Researcher: The target is 7,8-dihydroneopterin aldolase from Enterobacteriaceae: MDIIFIKELTIMTYVGVYNWEKNRLQKLVLDLEISWNNQLAAISDNVVNCLNYEIITEVVISLVTGKHFSLIETVAENISDQLISQFKIPWILIKVSKPSAIPQASNVGVIIERGKR

The starting binder is this antibody Fv: VH: DVQLQESGPSLVKPSQTLSLTCSVTGDSITSFWWSWIRKFPGNRLEYMGYVTNYVGNQYNPSLKSRISITRDTSKNQYYLDLNSVTTEDTATYYCANNLLKYWGQGTLVTVSA VL: DIVLTQSPATLSVTPGNSVSLSCRASQSVDYMLHWYQQKSHESPRLLIKYADVRASGIPSRFSGSGSGTDFTLSINSVETEDFGMYFCQQSYNDPYTFGGGTKLEIK

Backbone model:
């Protein structure tokens, strides 16, 4: 199976639990690797849903910006759940990073993996 | 926080159409797809089908042409119509999101003369 | 349709003991097997998704394992609030299907 990847997808959005976070856009950086085969397109019978990185990117951006998340773990869970459900993905690896969250670190984040390559 | 609430009649006569409404708050029903599930007496669960923003609806083949799932995006509601009901359609009906993570509270519908 | 067979149909357990519930699929569902709890007069509650991923807010005494056709839900140190029905569900092929359920009851 082929792998589709999206590297360093950068989205400005609202995330966090504190009141001052509710009015301040923050940077999230996403990296995705998704296994692909042509059978996934047949499930939707829709050319717009033929799997490619453009459609995946649109879904991801819509999810991340569509509501305020308290935790980046929840962002990762929502992305994986939606992509797997919509495209019946055999394997997915998602990293969600919050580069400015810890001054002493260049980056912090979470990685989740579902399925088998 | 996504919340779903079923509404509709609790009693339907045989041969009539069962019509239910699911009201959704905390998410838009134009996102992805939205499902109906029912639980028969004896604890058997059946996935009935879904409505989607993309390609249209998909229904459990066991329900064939009796089922219709539609939506009204202005009200953020989606609907179940089940035609020509019999006593075997007596069940608790649930609406749920596409991930089956958020469920309505369920509504018991009895089909009886 | 993919048939999910749950066993046993009823499982009696003394609180504090551990149990395992089985779900077998008629064909491979890969990792796309989920577990739900349903107590009397309540809606189903997602416990485990994708065979072994605990849903948000689910106590760590619940765990899942398996892939392909054979899946297990384990409950360590059963609590009185755990009694009720347990269902598996596959999302690999349409239509989605549920198992017949296992009733967990007090011994």
């Amino acid at each position: 199976m082929d792998i589709i990847f999206i590297k360093e997808l950068t989205i400005m959005t609202y995330v966090g639990v504190y009141n001052w976070e509710k009015n301040r856009l923050q940077k999230l950086v996403l990296d995705l690797e998704i296994s692909w085969n042509n059978q996934l397109a047949a499930i939707s019978d829709n050319v717009v849903n033929c799997l490619n990185y453009e459609i995946i990117t649109e879904v991801v951006i819509s999810l991340v910006t569509g509501k305020h998340f308290s935790l980046i773990e929840t962002v990762a869970e929502n992305i994986s759940d939606q992509l797997i459900s919509q495209f019946k993905i055999p394997w997915i690896l998602i990293k969600v990073s919050k580069p400015s969250a810890i001054p002493q670190a260049s980056n912090v984040g979470v990685i989740i993996e579902r399925g088998k390559r | 926080d996504v919340q779903l609430q079923e509404s509709g009649p609790s009693l339907v006569k045989p041969s009539q159409t069962l019509s239910l409404t699911c009201s959704v708050t905390g998410d838009s029903i134009t996102s992805f797809w939205w499902s109906w599930i029912r639980k028969f007496p004896g604890n058997r669960l059946e996935y009935m089908g879904y409505v989607t923003n993309y390609v249209g609806n998909q229904y459990n083949p066991s329900l064939k042409s009796r089922i219709s799932i539609t939506r009204d995006t202005s009200k953020n509601q989606y609907y179940l119509d089940l035609n020509s009901v019999t006593t075997e359609d007596t069940a608790t009906y649930y609406c749920a999101n596409n991930l089956l993570k958020y469920w309505g509270q369920g509504t018991l519908v009895t089909v009886s003369a | 349709d993919i048939v999910l067979t749950q066993s046993p149909a009823t499982l009696s357990v003394t609180p504090g003991n551990s149990v395992s519930l089985s779900c077998r699929a008629s064909q491979s569902v890969d990792y796309m097997l989920h577990w739900y709890q349903q107590k009397s007069h309540e809606s189903p509650r997602l416990l485990i998704k994708y065979a072994d991923v605990r849903a948000s807010g689910i106590p760590s005494r619940f765990s899942g394992s398996g892939s392909g056709t054979d899946f297990t839900l384990s409950i360590n140190s059963v609590e009185t609030e755990d009694f009720g029905m347990y269902f598996c569900q596959q999302s690999y092929n349409d239509p989605y299907t549920f198992g017949g359920g296992t009733k967990l009851e007090i011994k």

Where does it sit?

Modeller: On a largely helical surface around target Leu63 and Glu77 to Gln86, extending to nearby loops and to Arg114 on a strand. All structures and binding effects here are computed, not measured. H: and L: mark the binder's heavy and light chains, each numbered sequentially; unprefixed residues are the target's. Each candidate is compared with the parent, the best design so far.

Researcher: What happens to affinity with L: methionine 32 to glutamate?

Modeller: Predicted affinity falls sharply. L:Met32, in CDR-L1, packs against Lys88, while the glutamate candidate has no reliable placement. Although glutamate could pair with lysine, this spot may need a nonpolar side chain.

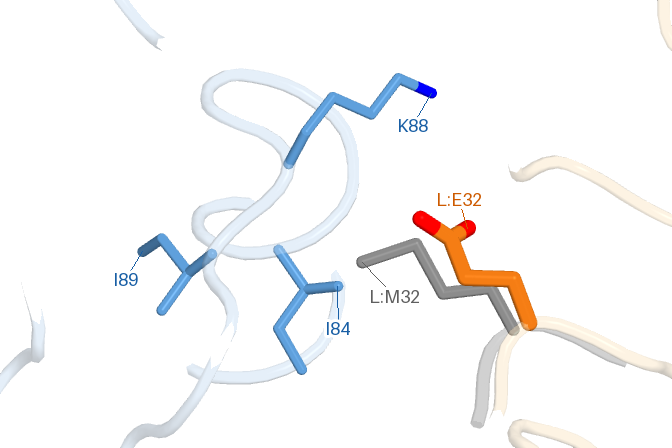
L: methionine 32 to glutamate, overlaid on the parent's pose near Ile84, Lys88 and Ile89, with the old side chain gray, the new orange and target residues blue. The close-ups each come from a single predicted structure, whose polar contacts are dashed; the description keeps to bonds found in a majority of the models.

Researcher: Would L: tyrosine 50 to threonine raise or lower binding?

Modeller: Lower it greatly, the predictions say. In CDR-L2, L:Tyr50 hydrogen-bonds to Asp81 and lies against Ile84 and Arg114. Threonine leaves the docking uncertain, probably because it is too short to cover that surface.

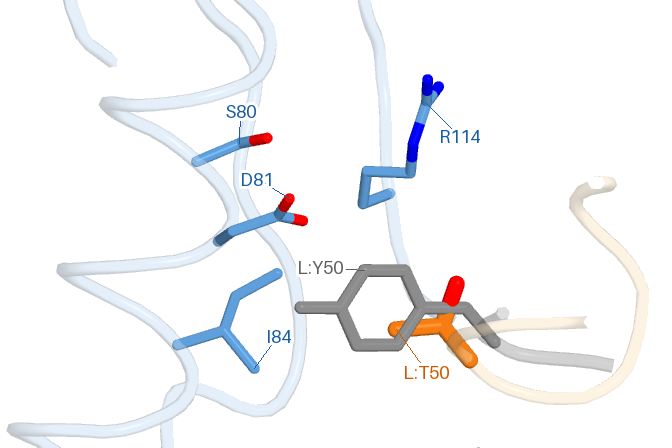
L: tyrosine 50 to threonine, with Asp81, Ile84 and Arg114.

Researcher: Does L: lysine 49 to arginine give the target a stronger partner?

Modeller: No, a far weaker one is predicted. This framework lysine forms salt bridges with Glu77 and Asp81. Arginine keeps the charge, yet no dependable pose emerges, so its broader tip may fit poorly between the acids.

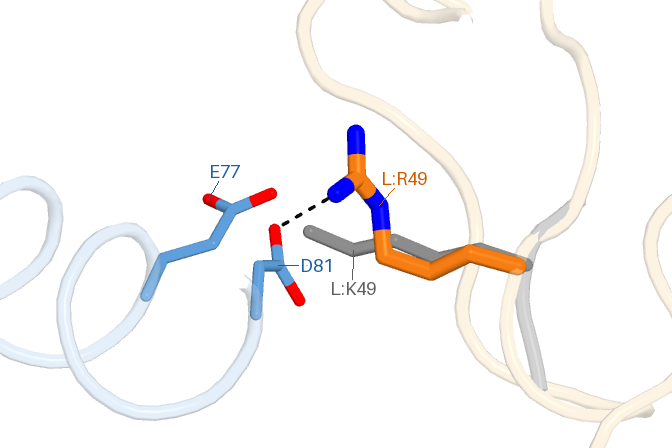
L: lysine 49 to arginine, with Glu77 and Asp81.

Researcher: Does L: valine 53 to alanine improve complementarity?

Modeller: No, modelled binding worsens markedly. L:Val53, in CDR-L2, rests against Arg114. Alanine may be too small to reach it, though the candidate's placement is too uncertain to tell.

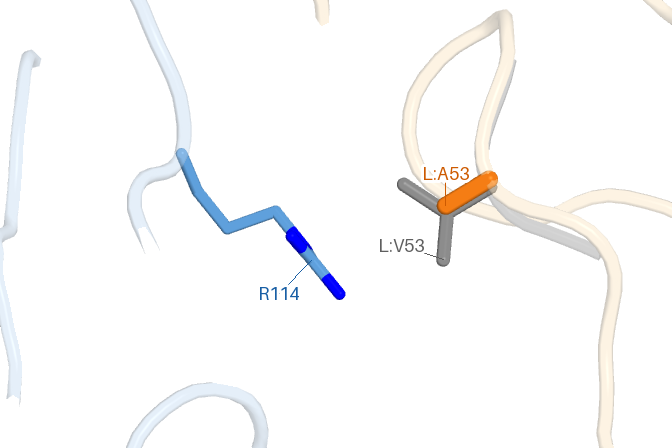
L: valine 53 to alanine, with Arg114.

Researcher: How does affinity respond to L: asparagine 93 to tyrosine?

Modeller: Predicted affinity rises, and this becomes the parent. Neither residue at this CDR-L3 position touches the target consistently, although L:Met32 gains packing against Ile84. The effect may be indirect; the contacts leave it largely unexplained.

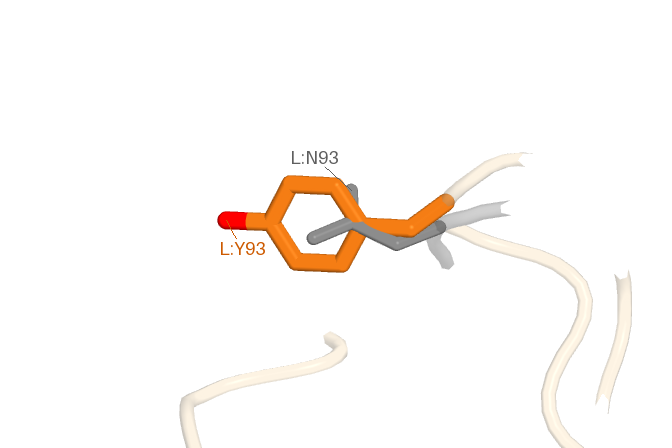
L: asparagine 93 to tyrosine, with no target residue close enough to draw.

Researcher: Should L: tyrosine 31 to tryptophan raise or lower binding?

Modeller: Lower it substantially, most likely. L:Tyr31, in CDR-L1, nestles against Ile84, Pro90, Arg114 and Gly115 and hydrogen-bonds to the Ile89 backbone. Tryptophan yields no trustworthy pose. Its larger ring probably crowds this niche and cannot reproduce the bond.

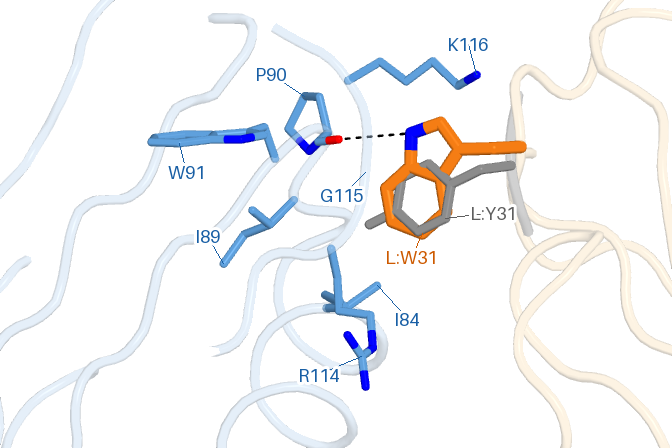
L: tyrosine 31 to tryptophan, with Ile84, Ile89, Pro90, Arg114 and Gly115.

Researcher: Does L: methionine 32 to valine make a stronger partner?

Modeller: No, a much weaker one in the model. Methionine now touches both Ile84 and Lys88, whereas the valine candidate cannot be placed with confidence. Taken with glutamate, this suggests the position needs reach as well as nonpolar character.

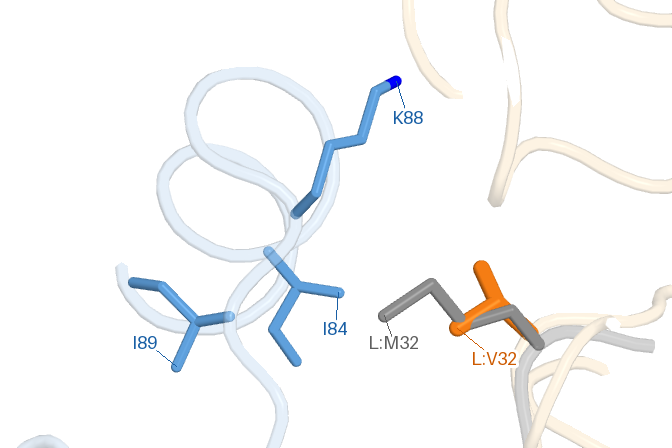
L: methionine 32 to valine, with Ile84, Lys88 and Ile89.

Researcher: Is the fit better with L: tyrosine 50 to phenylalanine?

Modeller: No, predicted binding is about unchanged, so the parent stays. The ring still packs against Asp81 and Ile84 but loses the Asp81 hydrogen bond and the Arg114 contact, while H:Val55 picks up Val48. The ring seems to matter more than the hydroxyl.

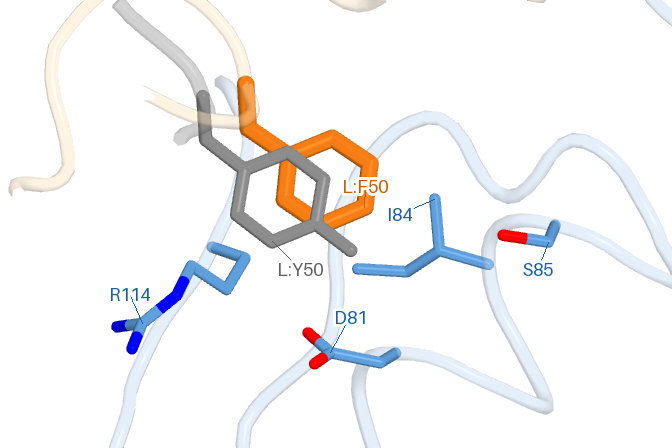
L: tyrosine 50 to phenylalanine, with Asp81, Ile84 and Arg114.

Researcher: What does L: tyrosine 50 to tryptophan do to affinity?

Modeller: Computed affinity rises, and the substitution is carried forward. Tryptophan gives up Arg114 but keeps the Asp81 hydrogen bond and the packing on Asp81 and Ile84. Its broader ring plausibly covers them better while still supplying a hydrogen-bond donor.

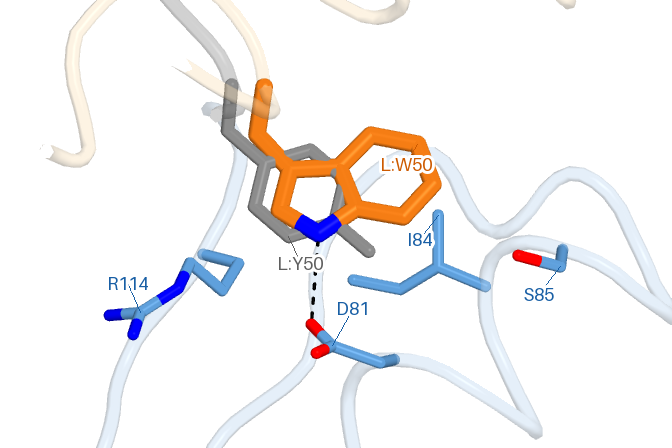
L: tyrosine 50 to tryptophan, with Asp81, Ile84 and Arg114.

Researcher: Would H: glutamine 58 to tyrosine raise or lower binding?

Modeller: Neither; expected binding stays about level, and glutamine remains. This CDR-H2 residue only grazes Asn46, and tyrosine finds no lasting contact, so little seems lost or gained.

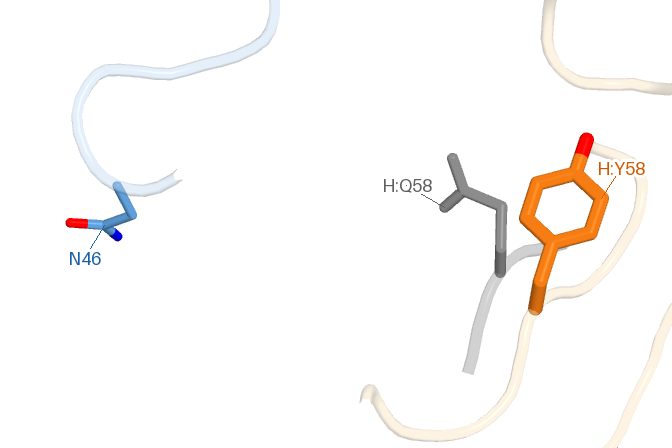
H: glutamine 58 to tyrosine, with Asn46.

Researcher: Does the target get a stronger partner from L: valine 53 to leucine?

Modeller: No, a roughly equivalent one is predicted, so valine stays. Both pack against Arg114. Given the alanine result, valine's bulk appears sufficient, and more adds little.

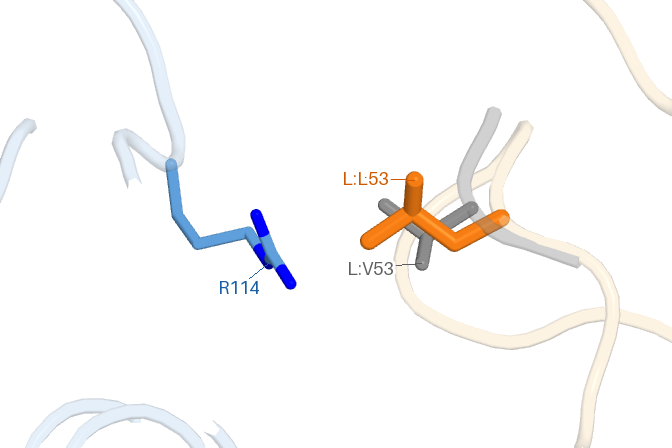
L: valine 53 to leucine, with Arg114.

Researcher: Does H: phenylalanine 32 to aspartate improve complementarity?

Modeller: Yes, modelled binding improves, making this the parent. The CDR-H1 position trades packing on Leu63 and Gln82 for a hydrogen bond to Gln82. H:Asn98 loses its own bond to Gln82 and gains one to Ser85, while L:Tyr92 now bonds to Asn37 and packs against Lys88. A carboxylate suits the glutamine's amide, but the wider rearrangement may also contribute.

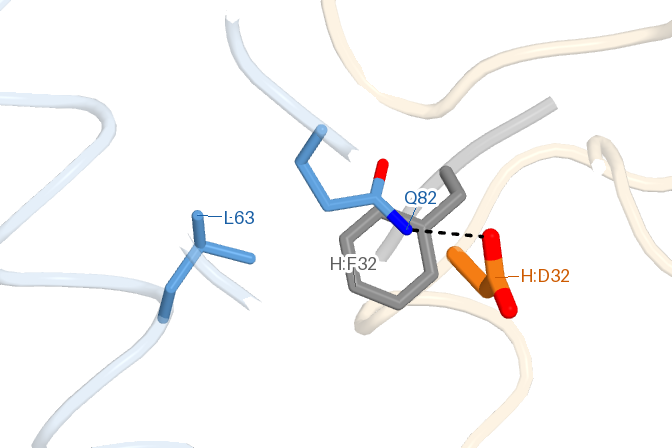
H: phenylalanine 32 to aspartate, with Leu63 and Gln82.

Researcher: What happens to affinity with H: serine 28 to threonine?

Modeller: Predicted affinity holds about steady, and serine is kept. In CDR-H1, serine has no regular contact and threonine merely brushes Gly66, probably too lightly to matter.

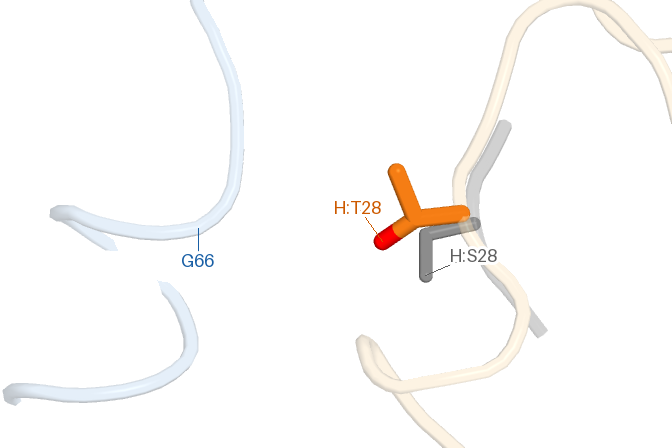
H: serine 28 to threonine, with Gly66.

Researcher: Would H: tyrosine 54 to phenylalanine move binding up or down?

Modeller: Most likely neither, so tyrosine stays. In CDR-H2 it skims Ser62, whereas phenylalanine settles against Val59 and Ser62. That extra packing brings no clear predicted benefit, and the contacts do not say why.

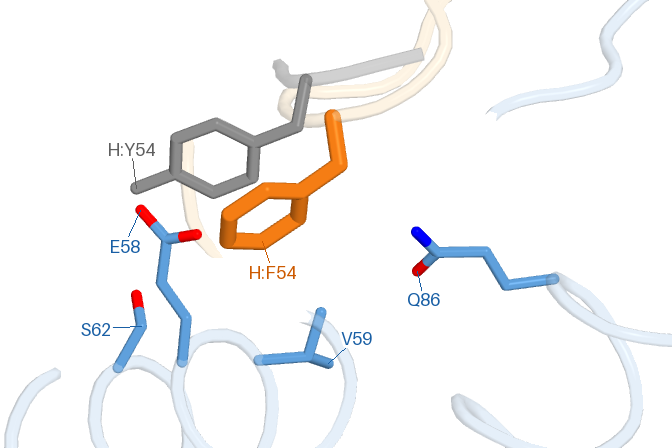
H: tyrosine 54 to phenylalanine, with Val59 and Ser62.

Researcher: Does H: threonine 52 to asparagine make a stronger partner?

Modeller: No, a comparable one in the predictions, and the parent stands. This CDR-H2 position loses a faint touch on Asn46, while H:Asn98 regains its bond to Gln82. Neither shift appears to count for much.

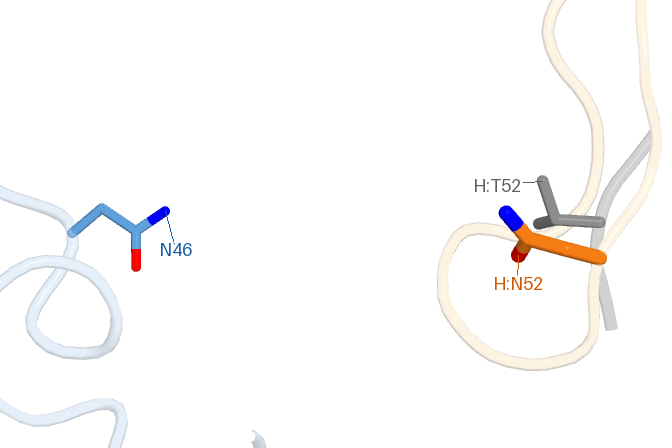
H: threonine 52 to asparagine, with Asn46.

Researcher: Which design is best overall?

Modeller: The one combining L: asparagine 93 to tyrosine, L: tyrosine 50 to tryptophan and H: phenylalanine 32 to aspartate: VH: DVQLQESGPSLVKPSQTLSLTCSVTGDSITSDWWSWIRKFPGNRLEYMGYVTNYVGNQYNPSLKSRISITRDTSKNQYYLDLNSVTTEDTATYYCANNLLKYWGQGTLVTVSA VL: DIVLTQSPATLSVTPGNSVSLSCRASQSVDYMLHWYQQKSHESPRLLIKWADVRASGIPSRFSGSGSGTDFTLSINSVETEDFGMYFCQQSYYDPYTFGGGTKLEIK

It is predicted to bind far better than the start, with a confidently modelled interface. In this final model, L:Tyr93 does pack against Ile43, L:Asp94 hydrogen-bonds along Ile43 to Asp45, and H:Asp27 forms a salt bridge with Lys67.

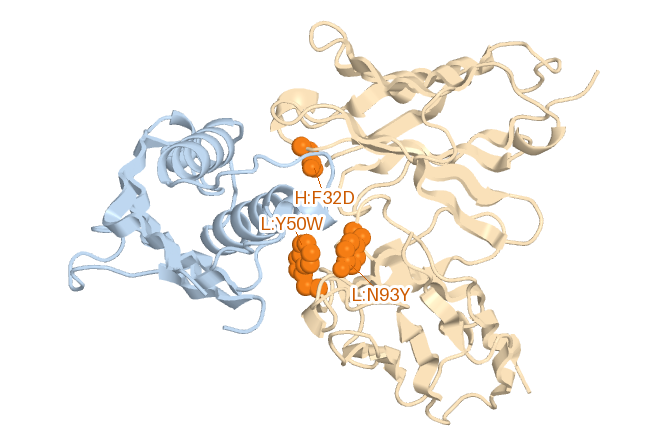
The final complex, with the target pale blue, the binder pale orange and side chains that differ from the start as orange spheres.

Researcher: So what does this target want from a binder?

Modeller: The predictions favor a closely fitted light-chain core: L:Tyr31 reaching the Ile89 backbone, long nonpolar L:Met32 against Ile84 and Lys88, and L:Lys49 pairing with Glu77 and Asp81. L:50 needs an aromatic ring over Asp81 and Ile84, preferably tryptophan, and L:53 needs valine or leucine against Arg114. Beyond that core, they favor tyrosine at L:93 and aspartate at H:32, facing Gln82. The substitutions tried at H:28, H:52, H:54 and H:58 make little difference.

They argue against shrinking L:50 or L:53, putting glutamate or valine at L:32, and assuming that similar chemistry is safe: arginine at L:49 and tryptophan at L:31 both carry large predicted costs.